The target is bacterial shikimate kinase.

Target sequence: MRLLFIYGPVASGKLTIARLVAERTGLPLFHNHLVVDAVAAVFPFGSQEFIRLRERFWIETISTAAEVGQSLIFTFAPEPTVADDFPARVSRLVEAMGGEVIFVALDVEPDEQERRLVDPTRLAFGKLRSPEILRDLRNSMAVCMQAMPQPTMRFDTGATTPEQAADAILQIMKRVKRITAPSASAG

Starting minibinder sequence: MSEVLEKALKEIFKYPVMAAVIFKKYKDELTEEEKEEAKDKVFEMAEFPDDGPYIKKSFLKALQ

This is the structural model for those sequences.
């Protein structure tokens, strides 16, 4: 089985690209907010119970998929309340069962990210009185992105359309399949 | 900005997902004006994390 692990910051196009890949491959799409909605229905968002159960649902679903040989697509936004070693634990878990994790990193320039975040009236950000705090937030998010495992693929989604990214992902999935299949003919 | 509010916001901006939980630790030490300032800054911050809508909703509940 293969786990397609697509990650990036808000407005990087994660879900758009993941849906195109799911449509073209027939693979199930397990995006991170499915679990957020389930757990937050019972426990306060951001509580210790929420953070613990969110990870458990992610791990158990991915582990079960690997165990039964079900390939899937997972979307993820790195942020500081997720355990630093979570992506590495996912890789080890999947690989221990004979599967493969394909990490796909999506990048977006800060200016482009702001344009994609919906509200033009918020362009008056010059009213923000705490630029150091905003800079620290951006730095913390960048650290979380940098802590991710080395990706198989990386896309700047300001330079690459969702369709182009999905096509490239499909090519890599085919190429990985060809590499693992014996091509030797009796000769 | 008070020392308590500044400390609370610094902690929230480090862990945006926990904004409501962190705010509850400090809110009894804040004036009503400081609570409104915290809301304004947290809502501005919440435009950047992927979980922004969840952060806003949980923070409003914590203000009550």
């Amino acid at each position: 089985m293969r786990l397609l692990f697509i990650y990036g910051p808000v407005a990087s196009g994660k879900l758009t690209i993941a849906r195109l890949v799911a449509e073209r491959t027939g693979l199930p799409l397990f995006h991170n907010h499915l679990v957020v909605d389930a757990v937050a229905a019972v426990f306060p968002f951001g509580s210790q119970e929420f953070i613990r159960l969110r990870e458990r649902f992610w791990i158990e679903t991915i582990s079960t998929a690997a165990e039964v040989g079900q390939s899937l697509i997972f979307t993820f936004a790195p942020e500081p309340t997720v355990a630093d070693d979570f992506p590495a634990r996912v890789s080890r878990l999947v690989e221990a069962m004979g599967g493969e994790v394909i990490f796909v990193a999506l990048d977006v320039e800060p200016d482009e990210q702001e344009r994609r975040l919906v509200d033009p009236t918020r362009l008056a950000f010059g009213k923000l009185r705490s630029p150091e705090i905003l800079r620290d937030l951006r730095n913390s998010m960048a650290v979380c992105m940098q802590a991710m495992p080395q990706p198989t693929m990386r896309f700047d989604t300001g330079a690459t359309t969702p369709e182009q990214a999905a096509d490239a992902i499909l090519q890599i999935m085919k190429r990985v399949k060809r590499i693992t299949a014996p091509s030797a003919s009796a000769g | 900005m008070s020392e308590v509010l500044e400390k609370a916001l610094k902690e929230i901006f480090k862990y945006p997902v926990m904004a409501a939980v962190i705010f509850k630790k400090y809110k009894d030490e804040l004036t009503e004006e400081e609570k409104e300032e915290a809301k304004d800054k947290v809502f501005e911050m919440a435009e950047f994390p992927d979980d922004g809508p969840y952060i806003k909703k949980s923070f409003l509940k914590a203000l009550q």

All structures and binding changes here are computed predictions, and none has been checked by measurement.

## T31S/P49F

What change in predicted binding comes with T31S/P49F? None. Binder residue 31 has no lasting contact in either form. The binder's loop residue P49 only grazes target V10, whereas F49 reaches target L137 and M141. Nearby, binder D50 and D51 gain hydrogen bonds, while D50 leaves target V10. The new contacts bring no clear benefit, so the starting design remains the parent, the design we edit next.

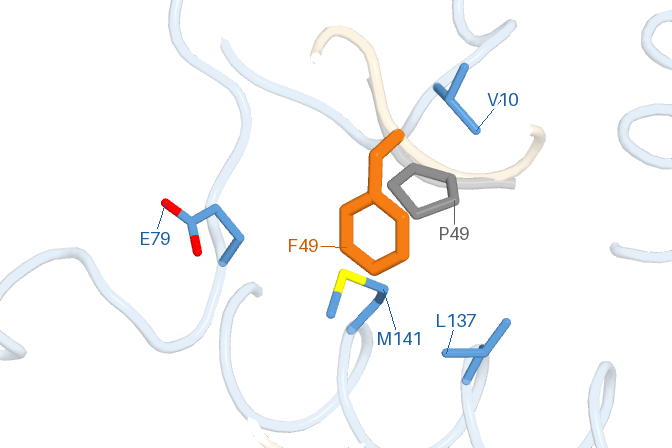
P49F with target V10, E79, L137 and M141, showing the old side chain in gray, the new in orange and target residues in blue. Each close-up shows one of several predicted models, with close polar atoms joined by dashes; the text goes by what most predictions agree on, which may be fewer bonds.

## V17E

Is V17E likely to make the binder stickier? No, it is predicted to be far less sticky. The binder's loop valine rests against target F45, E79 and T81, and the mutant cannot be placed reliably. A negative charge probably sits badly between an aromatic ring and another acid. We keep valine.

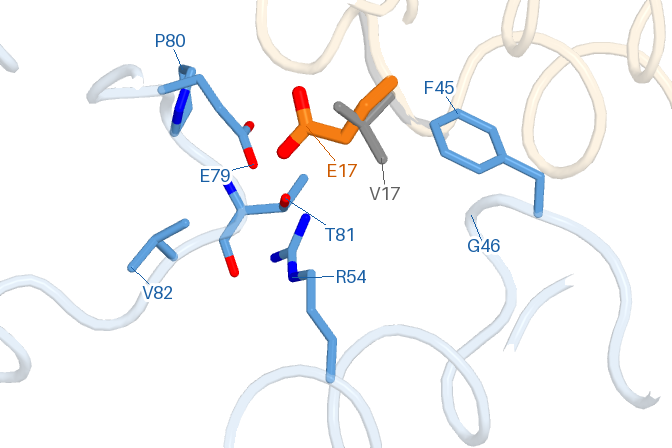
V17E laid onto the parent's pose, with target F45, E79, T81 and their neighbors.

## E44V

May I ask whether E44V is bad news for binding? No, the prediction is good news. In the binder's third helix, glutamate lies against target L128, while valine meets K127 instead. Binder D50 also loses touch with target V10. These contacts do not readily explain the gain, but the mutant becomes the parent.

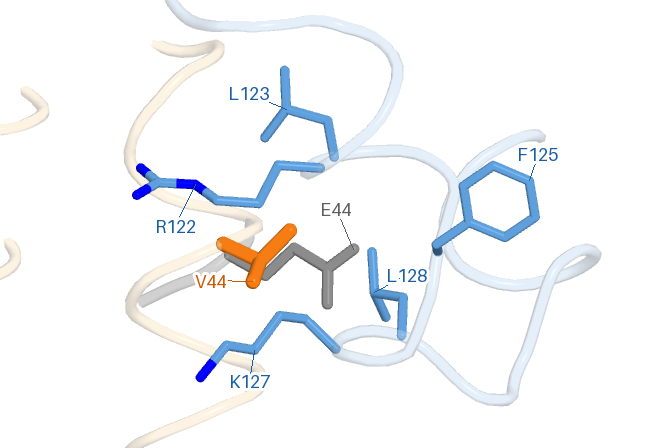
E44V with target R122, L123, F125, K127 and L128.

## D51N

If we swap in D51N, does the binder hold on any differently? Yes, its modelled hold is far weaker. Both side chains touch target F45 from a binder loop, but asparagine loses the hydrogen bond to target H33. That bond, or the charge behind it, seems to matter more than relieving repulsion from target E79. Aspartate stays.

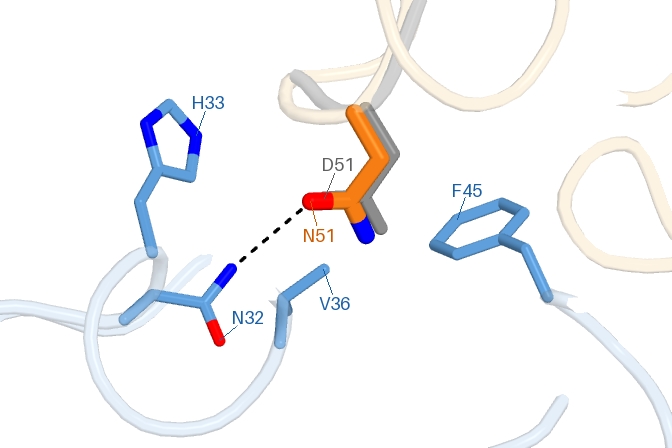
D51N with target N32, H33, V36 and F45.

## F13V

Which word describes the computed effect of F13V on binding? Decline. Phenylalanine in the binder's first helix touches target I133 and L137. Valine touches both and adds D136, so a longer list of neighbors need not mean a better fit. Perhaps the smaller side chain fills the space less well in this parent, which we retain.

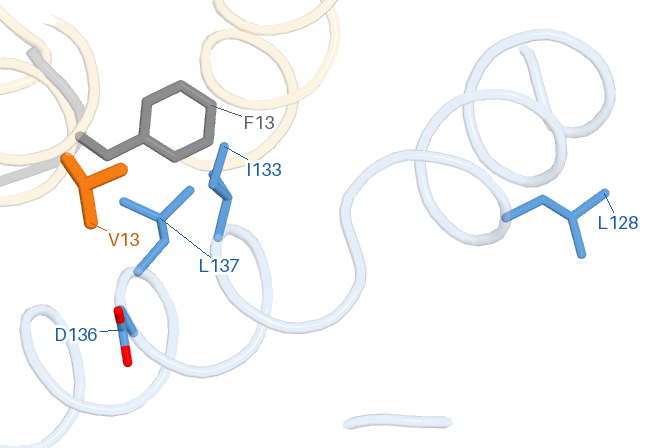
F13V with target L128, I133, D136 and L137.

## M1Y

Should we expect a stickier binder from M1Y? No, we should expect a much less sticky one. The binder's first residue has no stable contact with the target, yet with tyrosine there the complex has no dependable arrangement. The contacts offer no explanation, and the edit is dropped.

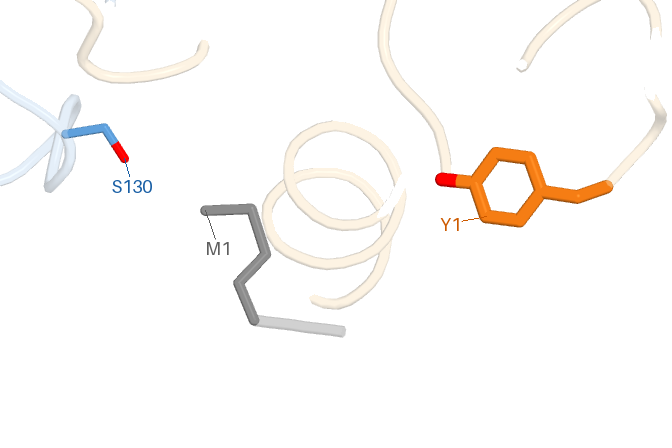
M1Y laid onto the parent's pose, with target S130.

## L9D

Would you say L9D is bad news for binding? Yes, it is predicted to be very bad news. Binder L9, in the first helix, only brushes target I133, and the mutant's placement is uncertain. Leucine may support the binder's own fold, a job that suits a charged, poor helix former like aspartate badly. The parent stands.

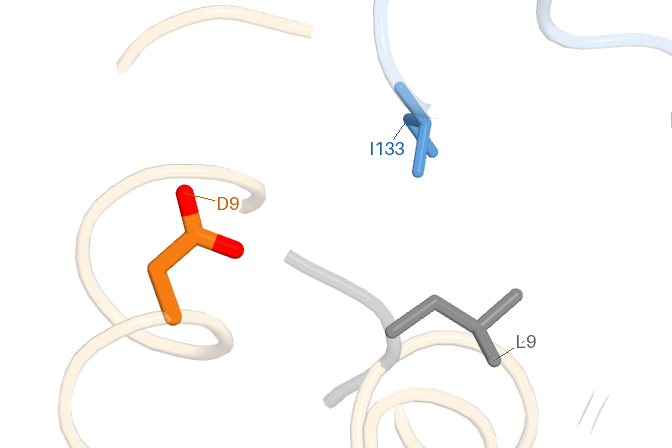
L9D laid onto the parent's pose, with target I133.

## V44E/P49M

Does the binder grip any differently with V44E/P49M? Yes, it is predicted to hold on better. Binder residue 44 returns to glutamate, trading target K127 for L128. Methionine at 49 settles against target L137 and M141, where proline only skimmed V10, and binder F48 exchanges target L137 for L117.

This mutant becomes the parent. It differs from the starting design only by P49M, so methionine earns the credit for the gain over that design. Its flexible chain may fit this hydrophobic patch better than the rigid phenylalanine that reaches the same residues in T31S/P49F.

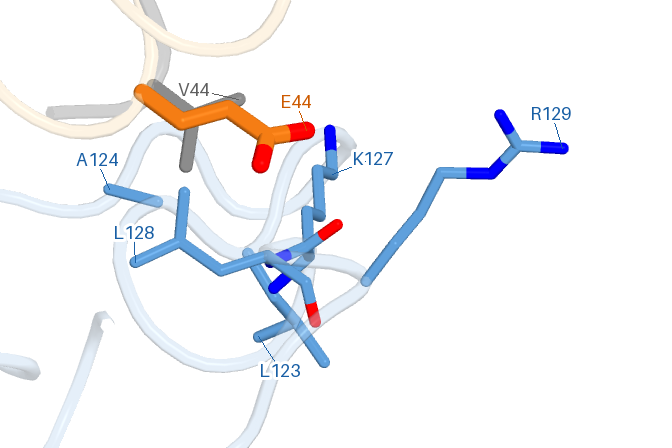
V44E with target L123, A124, K127, L128 and R129.

## E44R/F48W

What is the forecast for binding with E44R/F48W? Decline. Binder R44 keeps the contact with target L128 but brings a positive charge near target R129. Binder W48 keeps target E114 and L117 and adds Q113, L134 and L137. Repulsion or crowding could be responsible, but we cannot separate the edits, and neither is kept.

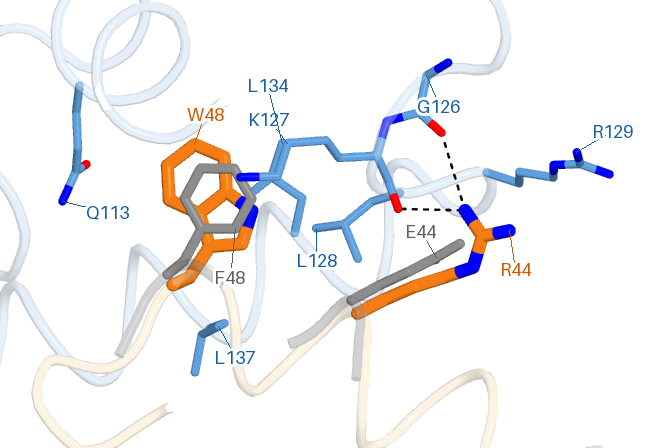
E44R/F48W with target residues including Q113, L128, R129, L134 and L137.

## T31S

Is T31S alone likely to make the binder stickier? No, predicted binding is about the same. Neither threonine nor serine in this binder loop makes a lasting target contact, so losing a methyl group presumably matters little. The parent keeps threonine.

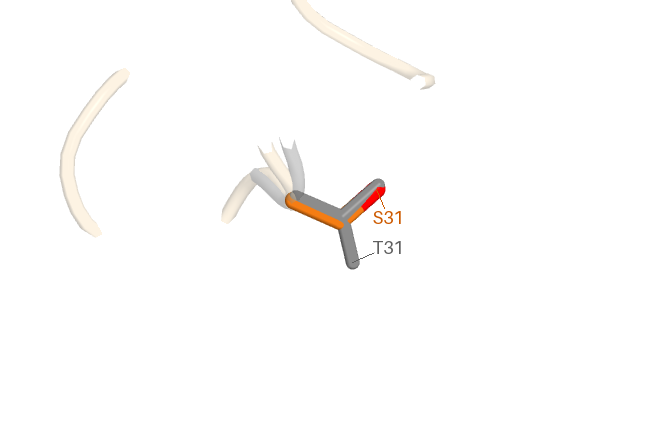
T31S, with no target residue near enough to draw.

## F13V in the current parent

Is F13V bad news for binding this time? No, the computed news is good. Binder F13 now touches only target I133, while valine reaches I133, D136 and L137. Binder P16 also gains contact with target L137 and M141.

The earlier parent has V44 and P49, whereas this one has E44 and M49. In this setting, a smaller residue 13 may let the neighboring loop close onto the patch that M49 occupies. An edit's value depends on its surroundings, and we carry this one forward.

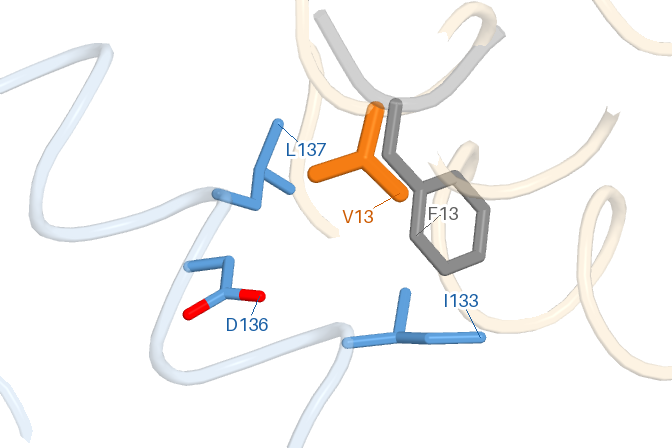
F13V with target I133, D136 and L137.

## D40E

If we put in D40E, does the hold change? Not really, it is modelled as much the same. Aspartate in the binder's third helix has no steady partner, while the longer glutamate forms a salt bridge with target R129. Such a pair may only just repay the cost of shedding water and fixing flexible side chains. We keep the parent.

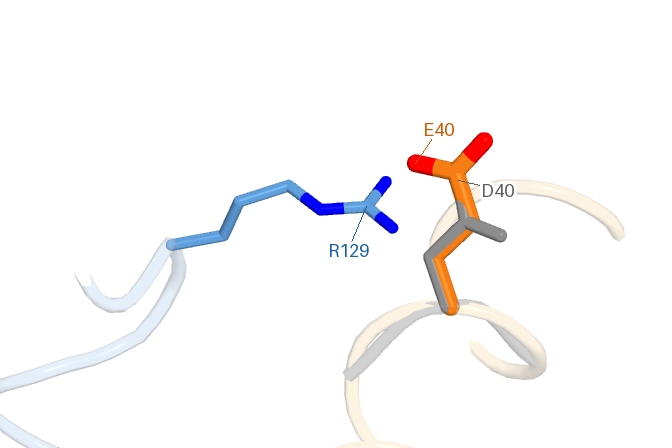
D40E with target R129.

## E44L

What difference does E44L make to expected binding? None. In this parent, binder E44 touches target L128 and L134 and hydrogen-bonds to S130 and the backbone of R129 and S130. Leucine gives up those bonds and lies against target G126 and L134. Binder E47 and F48 gain contacts while P16 loses its own, so the changes may cancel. Glutamate stays.

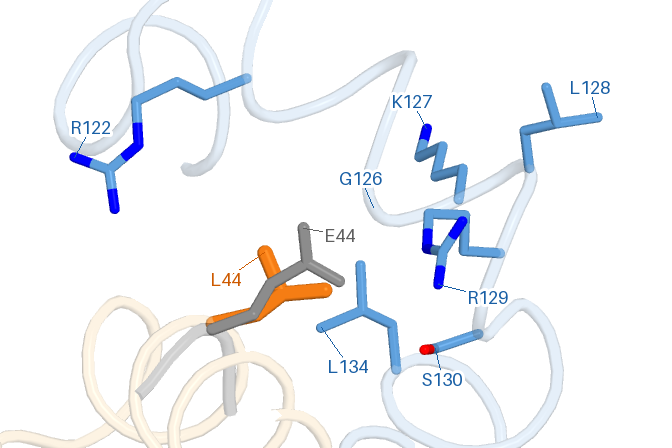
E44L with target residues including G126, L128, R129, S130 and L134.

## M49D

Will M49D make the binder stickier? No, the prediction is far less sticky. Binder M49 covers target L137 and M141, and with aspartate no trustworthy bound arrangement emerges. A short, charged side chain probably cannot cover that greasy surface and is costly to bury there. We keep methionine.

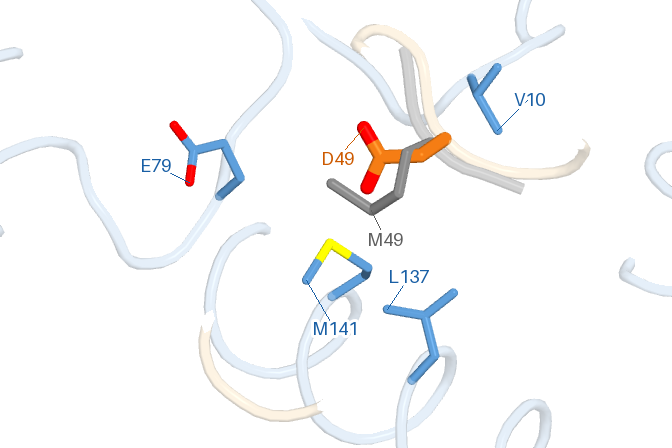
M49D laid onto the parent's pose, with target V10, E79, L137 and M141.

## E44F/M45R

Might E44F/M45R be bad news for binding? Yes, very bad news in the prediction. Binder E44 loses its packing and hydrogen bonds around target L128 to S130, and binder M45 gives up target I133 and L137. Neither replacement finds a steady partner. The binder shifts, and its V13 comes away too. A charge facing the hydrophobic patch is a plausible cause, but neither edit is tested alone. Both are dropped.

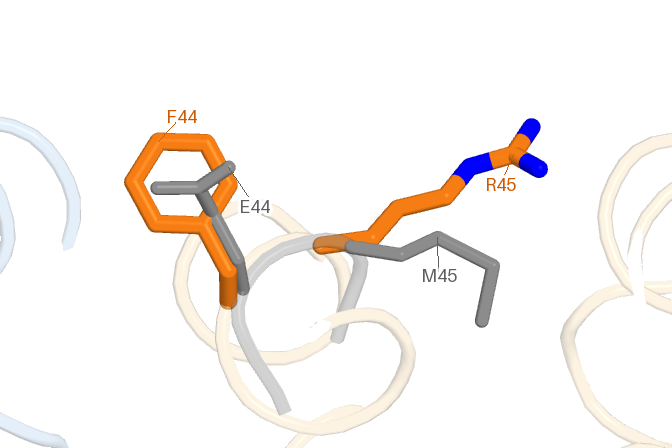
E44F/M45R with the parent laid onto the new pose and no target residue near enough to draw.

## K41D

With K41D, does the binder hold on any differently? Not really, its computed hold is as before. Aspartate in the binder's third helix keeps lysine's contact with target I133 and adds a salt bridge to R129 and a hydrogen bond to S130. Binder E44, however, loses a hydrogen bond to target S130, so one acid may partly replace the other. The parent is unchanged.

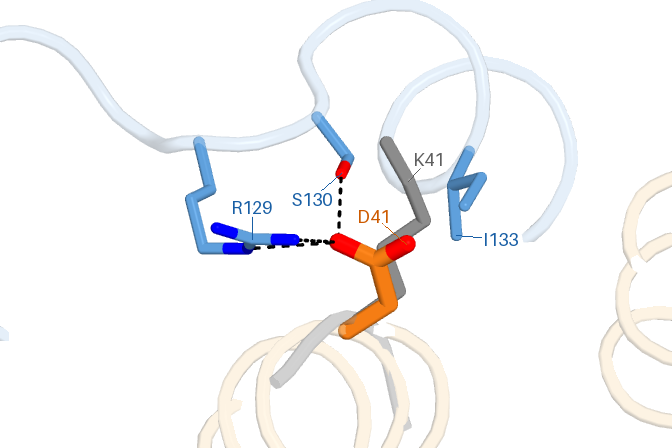
K41D with target R129, S130 and I133.

## Y15W

What verdict sums up the predicted binding change from Y15W? None. Either ring in this binder loop rests on target P80 and T81. Binder P16 and F48 pick up contacts without clear benefit, which suggests that tyrosine already covers this spot well enough. It stays.

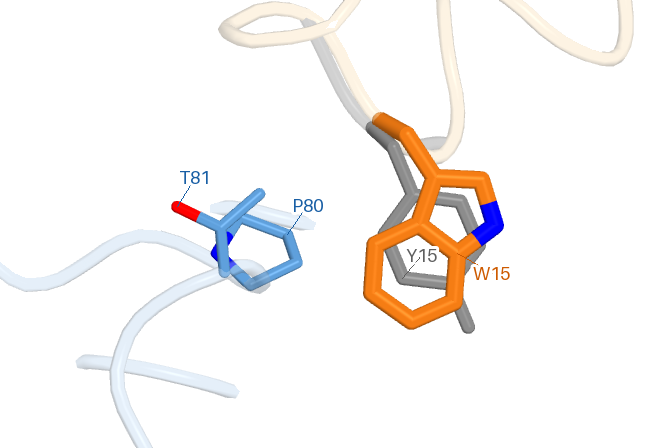
Y15W with target P80 and T81.

## What the target wants

The best design carries F13V/P49M and is predicted to bind far better than the start.

Final sequence: MSEVLEKALKEIVKYPVMAAVIFKKYKDELTEEEKEEAKDKVFEMAEFMDDGPYIKKSFLKALQ

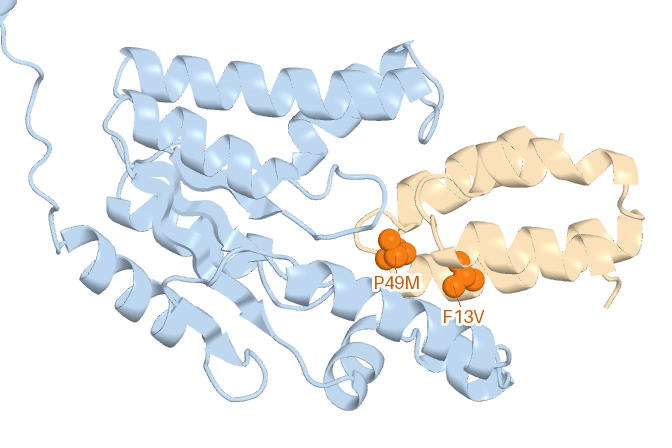
The final complex, with the target pale blue, the binder pale orange and the F13V/P49M side chains as orange spheres.

The predictions favor hydrophobic cover for target I133, L137 and M141, supplied by binder V13, P16, M45 and M49, with F48 alongside on target L117 and L134. Flexible methionine is the best residue tried at 49, and valine at 13 helps only in the parent with E44 and M49. Around target F45, I51, P80 and T81, they favor an aromatic ring at binder 15 and nonpolar V17 and M18.

They also favor aspartate at binder 51, bonded to target H33. Binder E47, D50 and Y54 pair with target R122, K14 and D37 respectively, though no edit tests them. Binder position 44 tolerates glutamate or an aliphatic residue, and extra salt bridges to target R129 add little. The predictions argue against acids at binder 9, 17 and 49, against D51N and M1Y, and against the pairs E44R/F48W and E44F/M45R.